# Antibody variants against a VCBS domain-containing protein

The target was a VCBS domain-containing protein from *Aeromonas*.

Target sequence: DESNPTLTETGTLTVTDVDGADEAKFLAGNGVASTGALGSLSITEGGAWSYNVDNSKVQYLGEGETKVETFTVASVDGTTHTVTITITGVNDAALITGTDTGG

Starting antibody Fv, with the heavy and light chains each numbered sequentially: VH: QVQLVQSGAEVKKPGASVKVSCKASGYTFTDYGMNWMRQAPGQGLEWMGWIRIRYRKPTYADKFQGRVTFTLDTSISTAYMELSRLRSDDTAVYYCARGEDGKTNIEFAKWGQGTLVTVSS VL: DVVMTQSPLSLPVTLGQPASISCRSSQSLLKKNGSNYLHWYLQKPGQSPQLLIYLATLQAWGVPDRFSGSGSGTDFTLKISRVEAEDVGVYYCMQSIQDPYTFGQGTKLEIK

The predicted pose of the binder on its target:
């Protein structure tokens, strides 16, 4: 919908310390969001993740103001990884950036 | 949606065997493992073991080794648990639960409804 | 075998009040990857167990935010910030760091 666009960020996590190929994958799904998260994250078994948030939910941010959201996902072997999303307010629309950590 | 549907309640005499089925739907059966637990009346939960479905590889808890057998019919997405030489203290509700197909099981997010097995003379 | 010990075994709670359940393991559940292989389940009356928390702190899908897990190593806690009537049942911790997987004895939560 053009009147309420979805802001999107993507990335890829990799499994770095596995004991076997049958554990080199993620639990697919949405992970566990930090308290108060406005958007949602999805991740595939292969580690490809995408974050989406309605632009309307983040319009309250003033220019230069930020909101940080985190999403914790697990690989099949029980290792956790964190995707960190930073939403920055701008005059016309929010800017979304993401970083990922884990291992 | 993921579902695990177990066979109905059974009454057995000591010395008999029981075979409980667990039919899976809503996912690719061979991509996961199947765990078996039991719960005696008024008691807690006890893990009996699991089977890696893709590899048809069971692992049995030592307490049940020699009395329990896990089998599969992949054509109908069904796992079976057979317990032999039943005793009265085998009276319990038996559960199947889906786990991951790997060396580590980190969650049992979906369980069957349970099957009551009563062993009485 | 890893022995899992829960306390209390019986937990009467007034609606709307917090509740806390302790689980202690006879061995560390922490692996080198930084994860604790400790999970919490709720068995409501007449139902099969349902997963609440996995890897000590991660909420399972659909679990209300009032449920939280904490702890590391051998000492773990499940907290319910405000108990609701639907929270009645028996709570179990379970370890999956080694075979055989073992459960705590259960904590029966009741509304008083």
């Amino acid at each position: 919908d053009e009147s309420n666009p979805t802001l999107t960020e993507t990335g890829t996590l990799t499994v770095t310390d596995v004991d076997g190929a049958d554990e080199a994958k993620f639990l697919a799904g949405n992970g566990v969001a930090s308290t108060g998260a406005l958007g949602s994250l999805s991740i595939t078994e292969g580690g490809a993740w995408s974050y989406n948030v309605d632009n309307s939910k983040v319009q309250y941010l003033g220019e230069g103001e930020t909101k940080v959201e985190t999403f914790t996902v697990a690989s099949v072997d029980g290792t956790t990884h964190t995707v960190t999303i930073t939403i920055t307010g701008v005059n016309d629309a929010a800017l979304i950036t993401g970083t990922d950590t884990g291992g | 949606q993921v579902q695990l549907v177990q066979s109905g309640a059974e009454v057995k005499k000591p010395g008999a065997s029981v075979k409980v089925s667990c039919k899976a739907s809503g996912y690719t059966f061979t991509d996961y493992g199947m765990n078996w637990m039991r719960q005696a009346p008024g008691q807690g939960l006890e893990w009996m073991g699991w089977i890696r479905i893709r590899y048809r590889k069971p692992t049995y808890a030592d307490k049940f080794q020699g009395r329990v057998t896990f089998t599969l019919d992949t054509s109908i997405s069904t796992a079976y648990m057979e317990l032999s030489r039943l005793r009265s203290d085998d009276t319990a509700v038996y559960y199947c639960a889906r786990g991951e197909d790997g060396k580590t099981n980190i969650e049992f997010a979906k369980w069957g409804q349970g099957t009551l097995v009563t062993v009485s003379s | 075998d890893v022995v899992m010990t829960q306390s209390p075994l019986s937990l009467p709670v007034t609606l709307g009040q917090p509740a806390s359940i302790s689980c202690r393991s006879s061995q560390s559940l922490l692996k080198k990857n930084g994860s604790n292989y400790l999970h919490w389940y709720l068995q409501k009356p007449g139902q099969s167990p349902q997963l609440l928390i996995y890897l000590a702190t991660l909420q399972a899908w659909g679990v209300p935010d009032r449920f939280s897990g904490s702890g590391s190593g051998t000492d773990f806690t499940l907290k319910i910030s405000r108990v609701e009537a639907e929270d009645v049942g028996v709570y179990y911790c379970m370890q999956s760091i080694q075979d055989p997987y073992t459960f705590g004895q259960g904590t029966k939560l009741e509304i008083k």

All structures, and all judgements of how a mutation affected binding, were computed rather than measured.

## The first and second light-chain loops

Benchmarked against the starting design, the variant combining light N33D and S35G ranked far lower for predicted binding. In CDR-L1, light N33 had lain against target T79 and hydrogen-bonded to it, while light S35 had bonded to the backbone of target G78. The variant could not be placed reliably on the target. Both mutations removed a side-chain hydrogen-bond donor, a plausible cost, but their effects could not be separated.

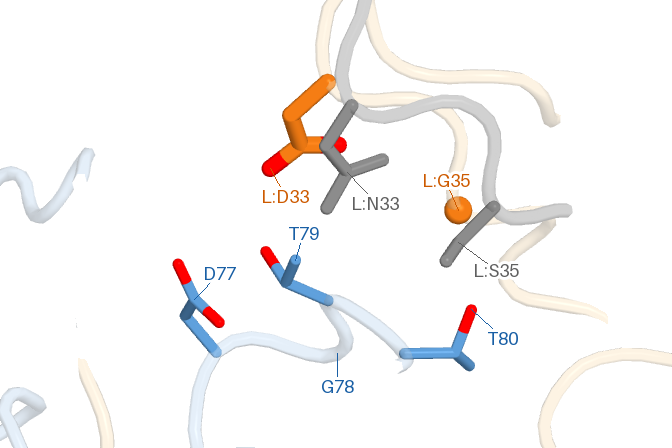
Light N33D and S35G overlaid on the earlier pose near target D77 to T80, with old side chains gray, new ones orange and target residues blue. Dashes in these pictures mark polar contacts in a single prediction; the text follows the consensus of the predictions, so the two can differ.

Predicted binding worsened with light L58F. This CDR-L2 leucine had rested on target V32 and T72. The larger phenylalanine may have been harder to accommodate, but no dependable model of the complex showed how, and the starting design remained the running best.

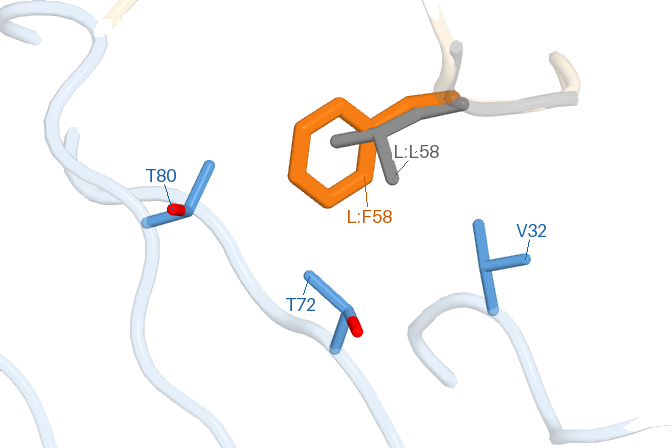
Light L58F overlaid on the earlier pose beside target V32, T72 and T80.

## The third heavy-chain loop and its light-chain neighbours

With heavy E100V, the binder was predicted to rank above the running best, and replaced it. The CDR-H3 glutamate had contacted target L27 and V76. Valine kept only the former contact, and a backbone hydrogen bond from heavy T104 to target E23 was lost. The benefit may therefore have come from removing a charge beside two nonpolar side chains.

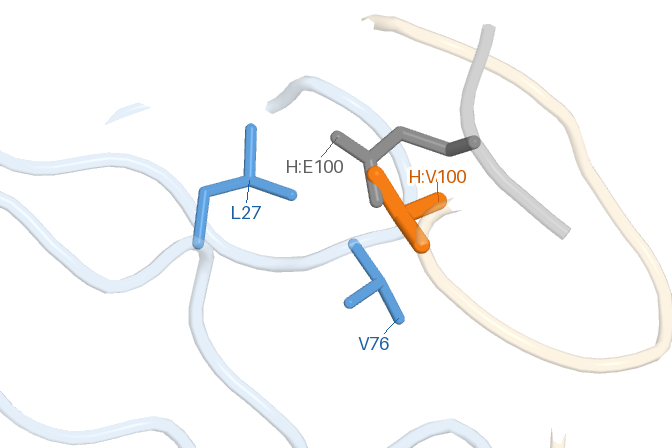
Heavy E100V beside target L27 and V76.

Introducing light S35I and W61L sharply lowered the predicted affinity. Light S35 had supplied the hydrogen bond to target G78, whereas light W61 had only grazed target G29, N30 and S42. No reliable complex emerged. Both variants lacking the serine hydroxyl had now fared very poorly, which suggested that it mattered, although each carried a second mutation.

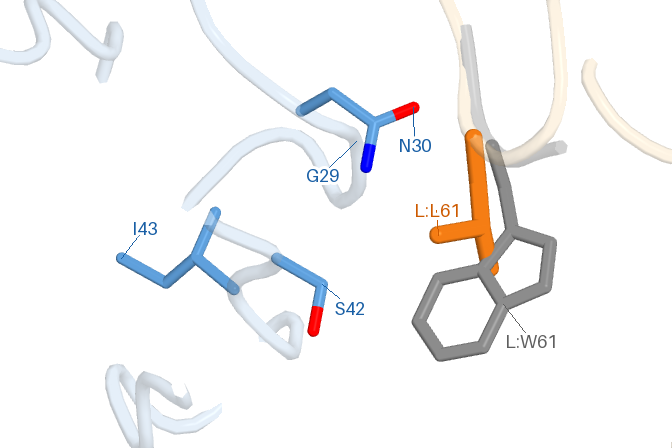
Light W61L near target G29, N30, S42 and I43.

Benchmarked against the running best, which now carried heavy V100, the light L58F variant again ranked lower for predicted binding. The ring retained the leucine's contacts with target G31, V32, T72 and V73 and extended to A74 and T80. Light Q59 gained a hydrogen bond to target N30, but heavy V100 lost its packing against target L27. Broader contact in one place may thus have disturbed the fit elsewhere.

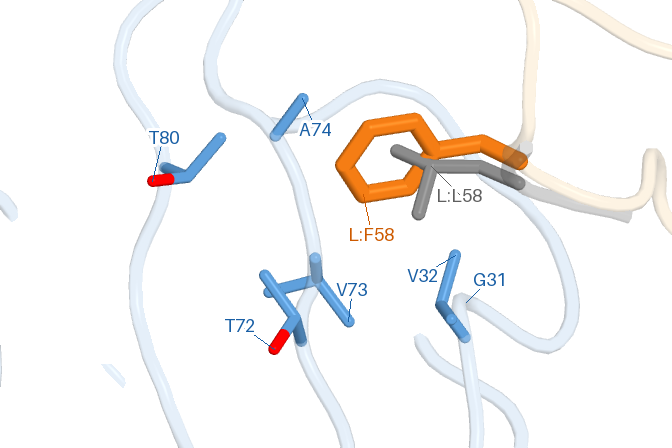
Light L58F among target G31, V32, T72, V73, A74 and T80.

Modelled binding worsened greatly with light Y37T. The tyrosine had hydrogen-bonded to the backbone of target D77, and the variant yielded no trustworthy structure. Threonine also bears a hydroxyl, but was probably too short to reach the same partner.

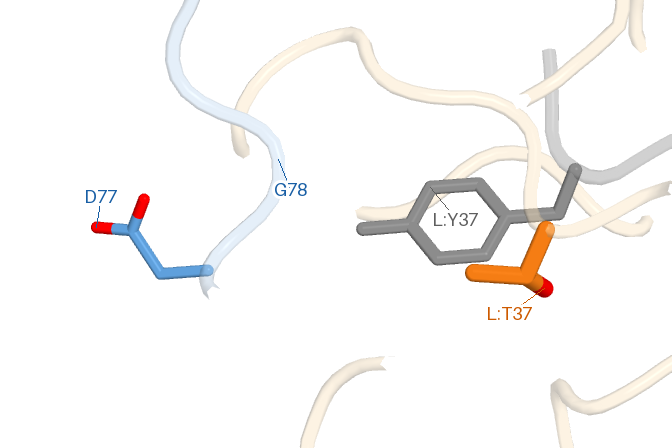
Light Y37T beside target D77 and G78.

With heavy V100S, the binder was predicted to outrank the running best, and the mutation was carried forward. Valine had packed against target L27, whereas serine only brushed target L27 and V76. The contacts did not explain the gain, though a smaller side chain may have let the loop settle more comfortably.

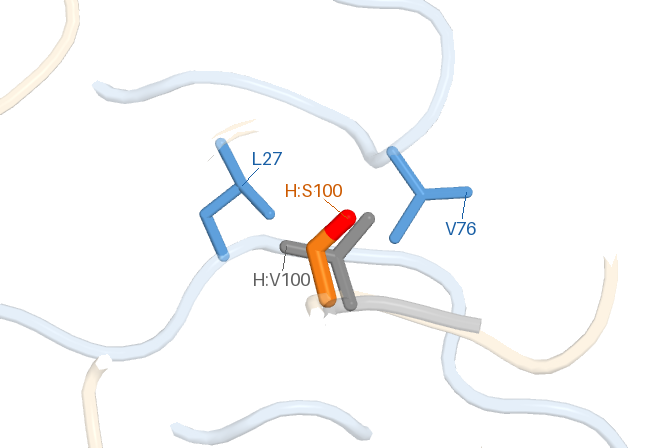
Heavy V100S beside target L27 and V76.

## The nonpolar surfaces around target V32 and L27

Introducing light T57L lowered the computed affinity. Leucine, like threonine, made only marginal contact with target V32, so its extra bulk apparently added no useful packing. Elsewhere, light Y37 recovered its bond to target D77, which came and went between models, while light G62 lost a backbone hydrogen bond to target N30.

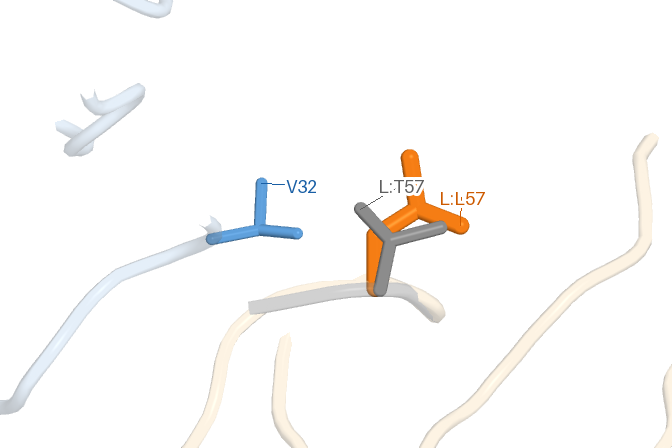
Light T57L beside target V32.

Set against the running best, the heavy S100M variant ranked lower for predicted binding. Methionine replaced the serine's faint contacts with packing against target E45 and V76. Heavy Y32 also met target E45 and light Y37 bonded to target D77, but heavy D101 lost its contact with target V76. Despite the added contacts, the result fitted a preference for small residues at heavy position 100.

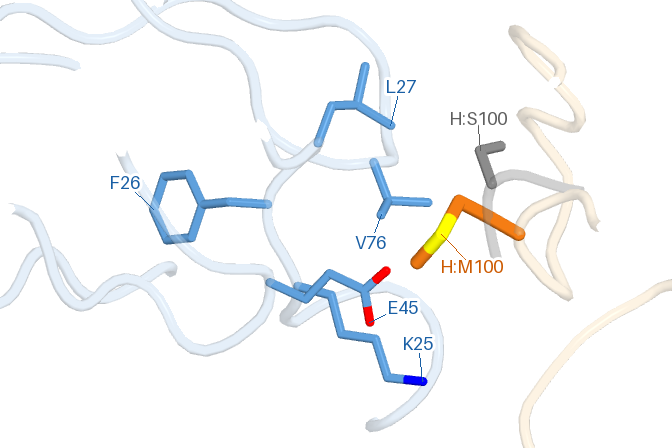
Heavy S100M near target K25, F26, L27, E45 and V76.

Predicted binding fell steeply with light L58K. The leucine had sat against target G31, V32, T72 and V73, and the lysine variant could not be positioned with confidence. Burying a charge on this largely nonpolar patch would probably have meant shedding water with no acidic partner to compensate.

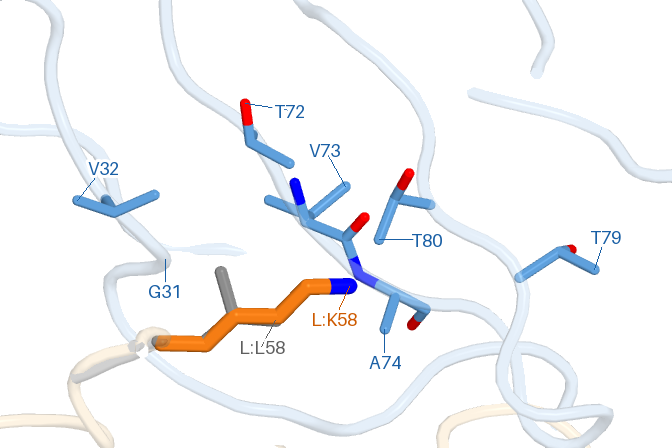
Light L58K overlaid on the earlier pose near target G31, V32, T72 and V73.

With heavy E107N, the binder was expected to rank below the running best. The glutamate had packed against target L27, which the shorter asparagine scarcely reached. Heavy Y32 gained contact with target E45, and heavy T104 a hydrogen bond to the backbone of target V76. However, heavy D31 approached the like-charged target E23, and light G62 lost its bond to target N30; either could have added to the cost.

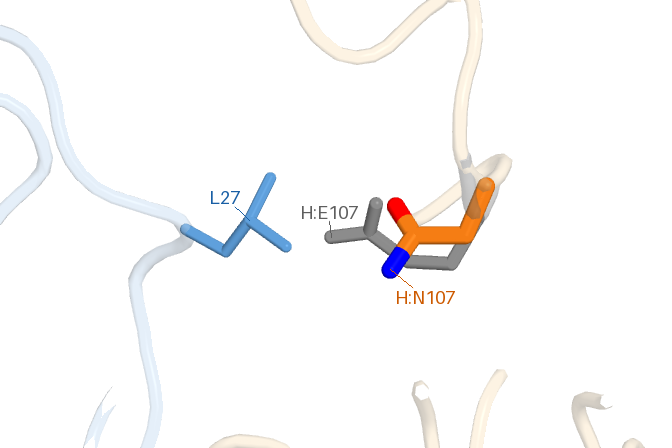
Heavy E107N beside target L27.

Introducing heavy E107R reduced the predicted affinity. Arginine preserved the packing against target L27 and added a hydrogen bond to the backbone of target A28. Heavy Y32 and light Y37 engaged target E45 and D77, respectively, while light W61 lost contact with target S42. These contacts did not clearly account for the decline.

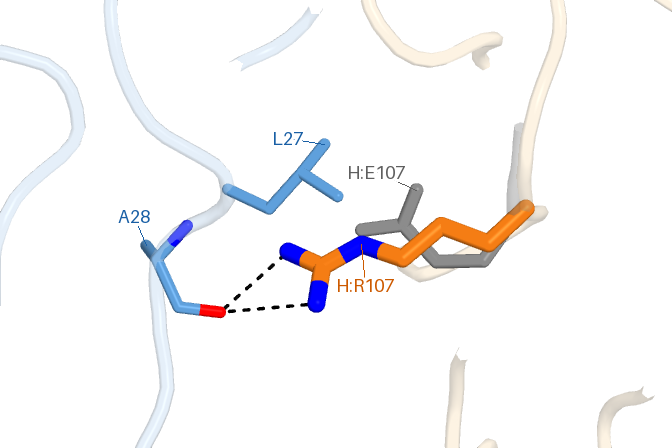
Heavy E107R beside target L27 and A28.

Compared with the running best, the heavy S100P variant ranked far lower for modelled binding. Serine had only skimmed target L27 and V76, yet proline left no credible bound structure. Because proline restricts the backbone and lacks an amide hydrogen, it may have distorted CDR-H3.

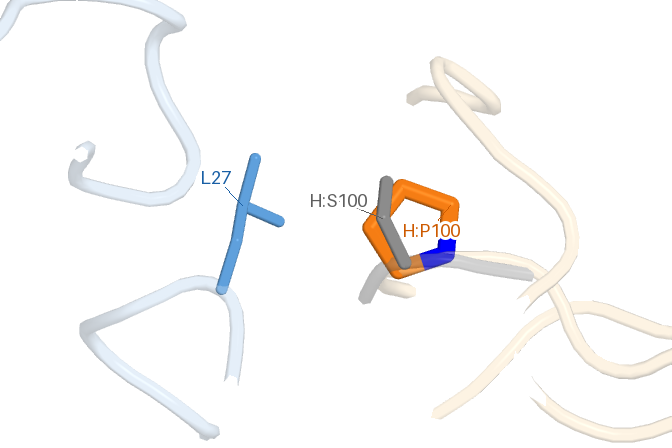
Heavy S100P overlaid on the earlier pose beside target L27.

Predicted binding with heavy E107V and light L58F together improved, and this variant became the running best. Valine touched target L27 more lightly than glutamate had, while phenylalanine kept target V32, T72 and V73 and exchanged G31 for A74. Heavy T104 bonded to the backbone of target V76 and packed against target D77, and light Y37 regained its bond. Light N33, Q59 and G62 lost hydrogen bonds to target D77, G31 and N30, respectively. Light L58F alone had been unfavourable in earlier backgrounds, so its effect may have depended on context, but heavy E107V was never tested alone and neither could be credited separately.

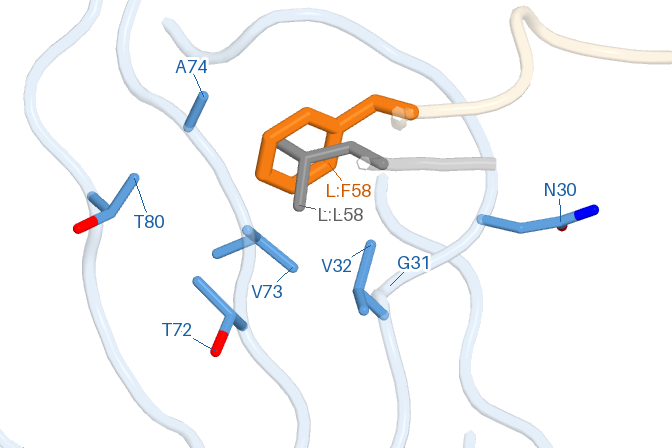
Light L58F near target V32, T72, V73 and A74.

## The loops facing target N30 and the acidic helix

With light Q59R, the binder was predicted to fall below the running best. Glutamine had packed against target N30 and formed both a backbone-to-backbone hydrogen bond and a further bond with it. Arginine made only glancing contact with target A28, G29 and N30. Light F58 gained target G31, but light L55 and W61 lost target L27 and I43, respectively. The neutral amide probably matched the target asparagine better than the long, charged side chain did.

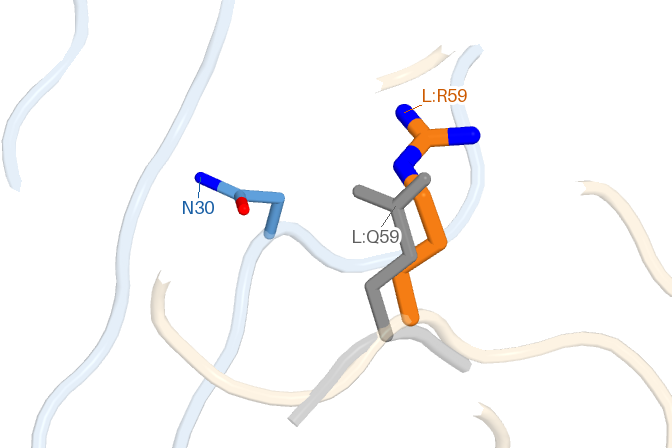
Light Q59R beside target N30.

Introducing heavy S100A, heavy D101G and light T57I raised the predicted affinity, and all three were retained. Alanine packed against target V76 and isoleucine against target V32, where their predecessors had made little contact. Glycine gave up the aspartate's packing against target V76 and lay just within reach of target D22 and E23. The backbone of heavy G102 now hydrogen-bonded to both of these, and that of heavy K103 to target E23, while heavy T104 lost its bond to target V76. Less negative charge and more flexibility may have let the loop approach the acidic helix, although no mutation was isolated.

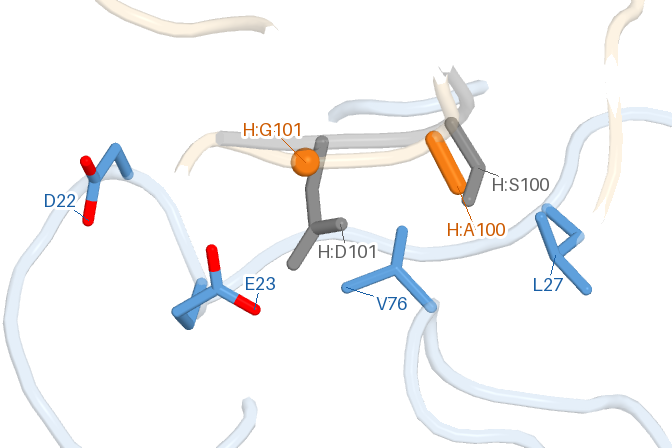
Heavy D101G and S100A near target D22, E23, L27 and V76.

## The interface as a whole

This last variant was the best overall and ranked far above the starting design for predicted binding. It differed from the start by heavy E100A, D101G and E107V and light T57I and L58F.

Final sequence: VH: QVQLVQSGAEVKKPGASVKVSCKASGYTFTDYGMNWMRQAPGQGLEWMGWIRIRYRKPTYADKFQGRVTFTLDTSISTAYMELSRLRSDDTAVYYCARGAGGKTNIVFAKWGQGTLVTVSS VL: DVVMTQSPLSLPVTLGQPASISCRSSQSLLKKNGSNYLHWYLQKPGQSPQLLIYLAIFQAWGVPDRFSGSGSGTDFTLKISRVEAEDVGVYYCMQSIQDPYTFGQGTKLEIK

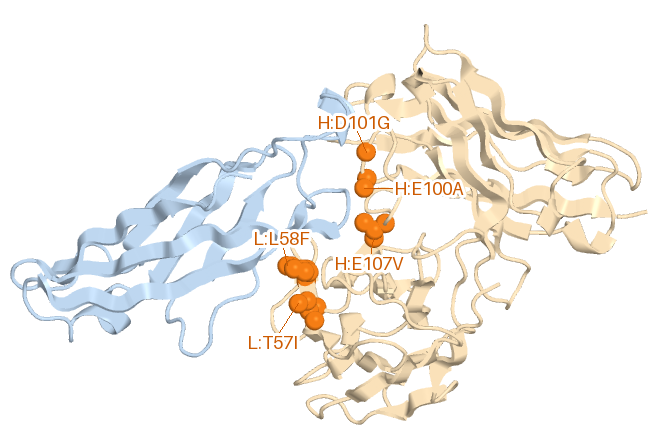
The final complex, with the target pale blue, the binder pale orange and side chains differing from the start shown as orange spheres.

On the heavy chain, the predictions favoured a small, uncharged residue at position 100: serine surpassed valine and methionine, valine surpassed glutamate, and alanine served in the best combination. In that design, heavy A100, I106 and V107 covered target V76 and L27, while heavy G102 to T104, following the new glycine, hydrogen-bonded to the acidic helix. Heavy R54 and R98 formed salt bridges with target D22 and E45, respectively, though neither arginine was varied.

On the light chain, the predictions favoured retaining the hydroxyls of S35 and Y37 for the backbone of target G78 and D77, and the amide of light Q59 for target N30. Nonpolar side chains at light 57 and 58 covered the patch around target V32, although isoleucine and phenylalanine were favoured there only in combination with other mutations. The aromatic light Y54 and W61 lay against target L27 to G29, with the tryptophan also reaching target S42 to T44.

The predictions argued most strongly against proline at heavy 100, lysine at light 58, threonine at light 37 and the paired mutations that removed light S35. They also disfavoured asparagine or arginine at heavy 107, leucine at light 57 and arginine at light 59. A larger side chain that touched more of the target did not by itself improve predicted binding.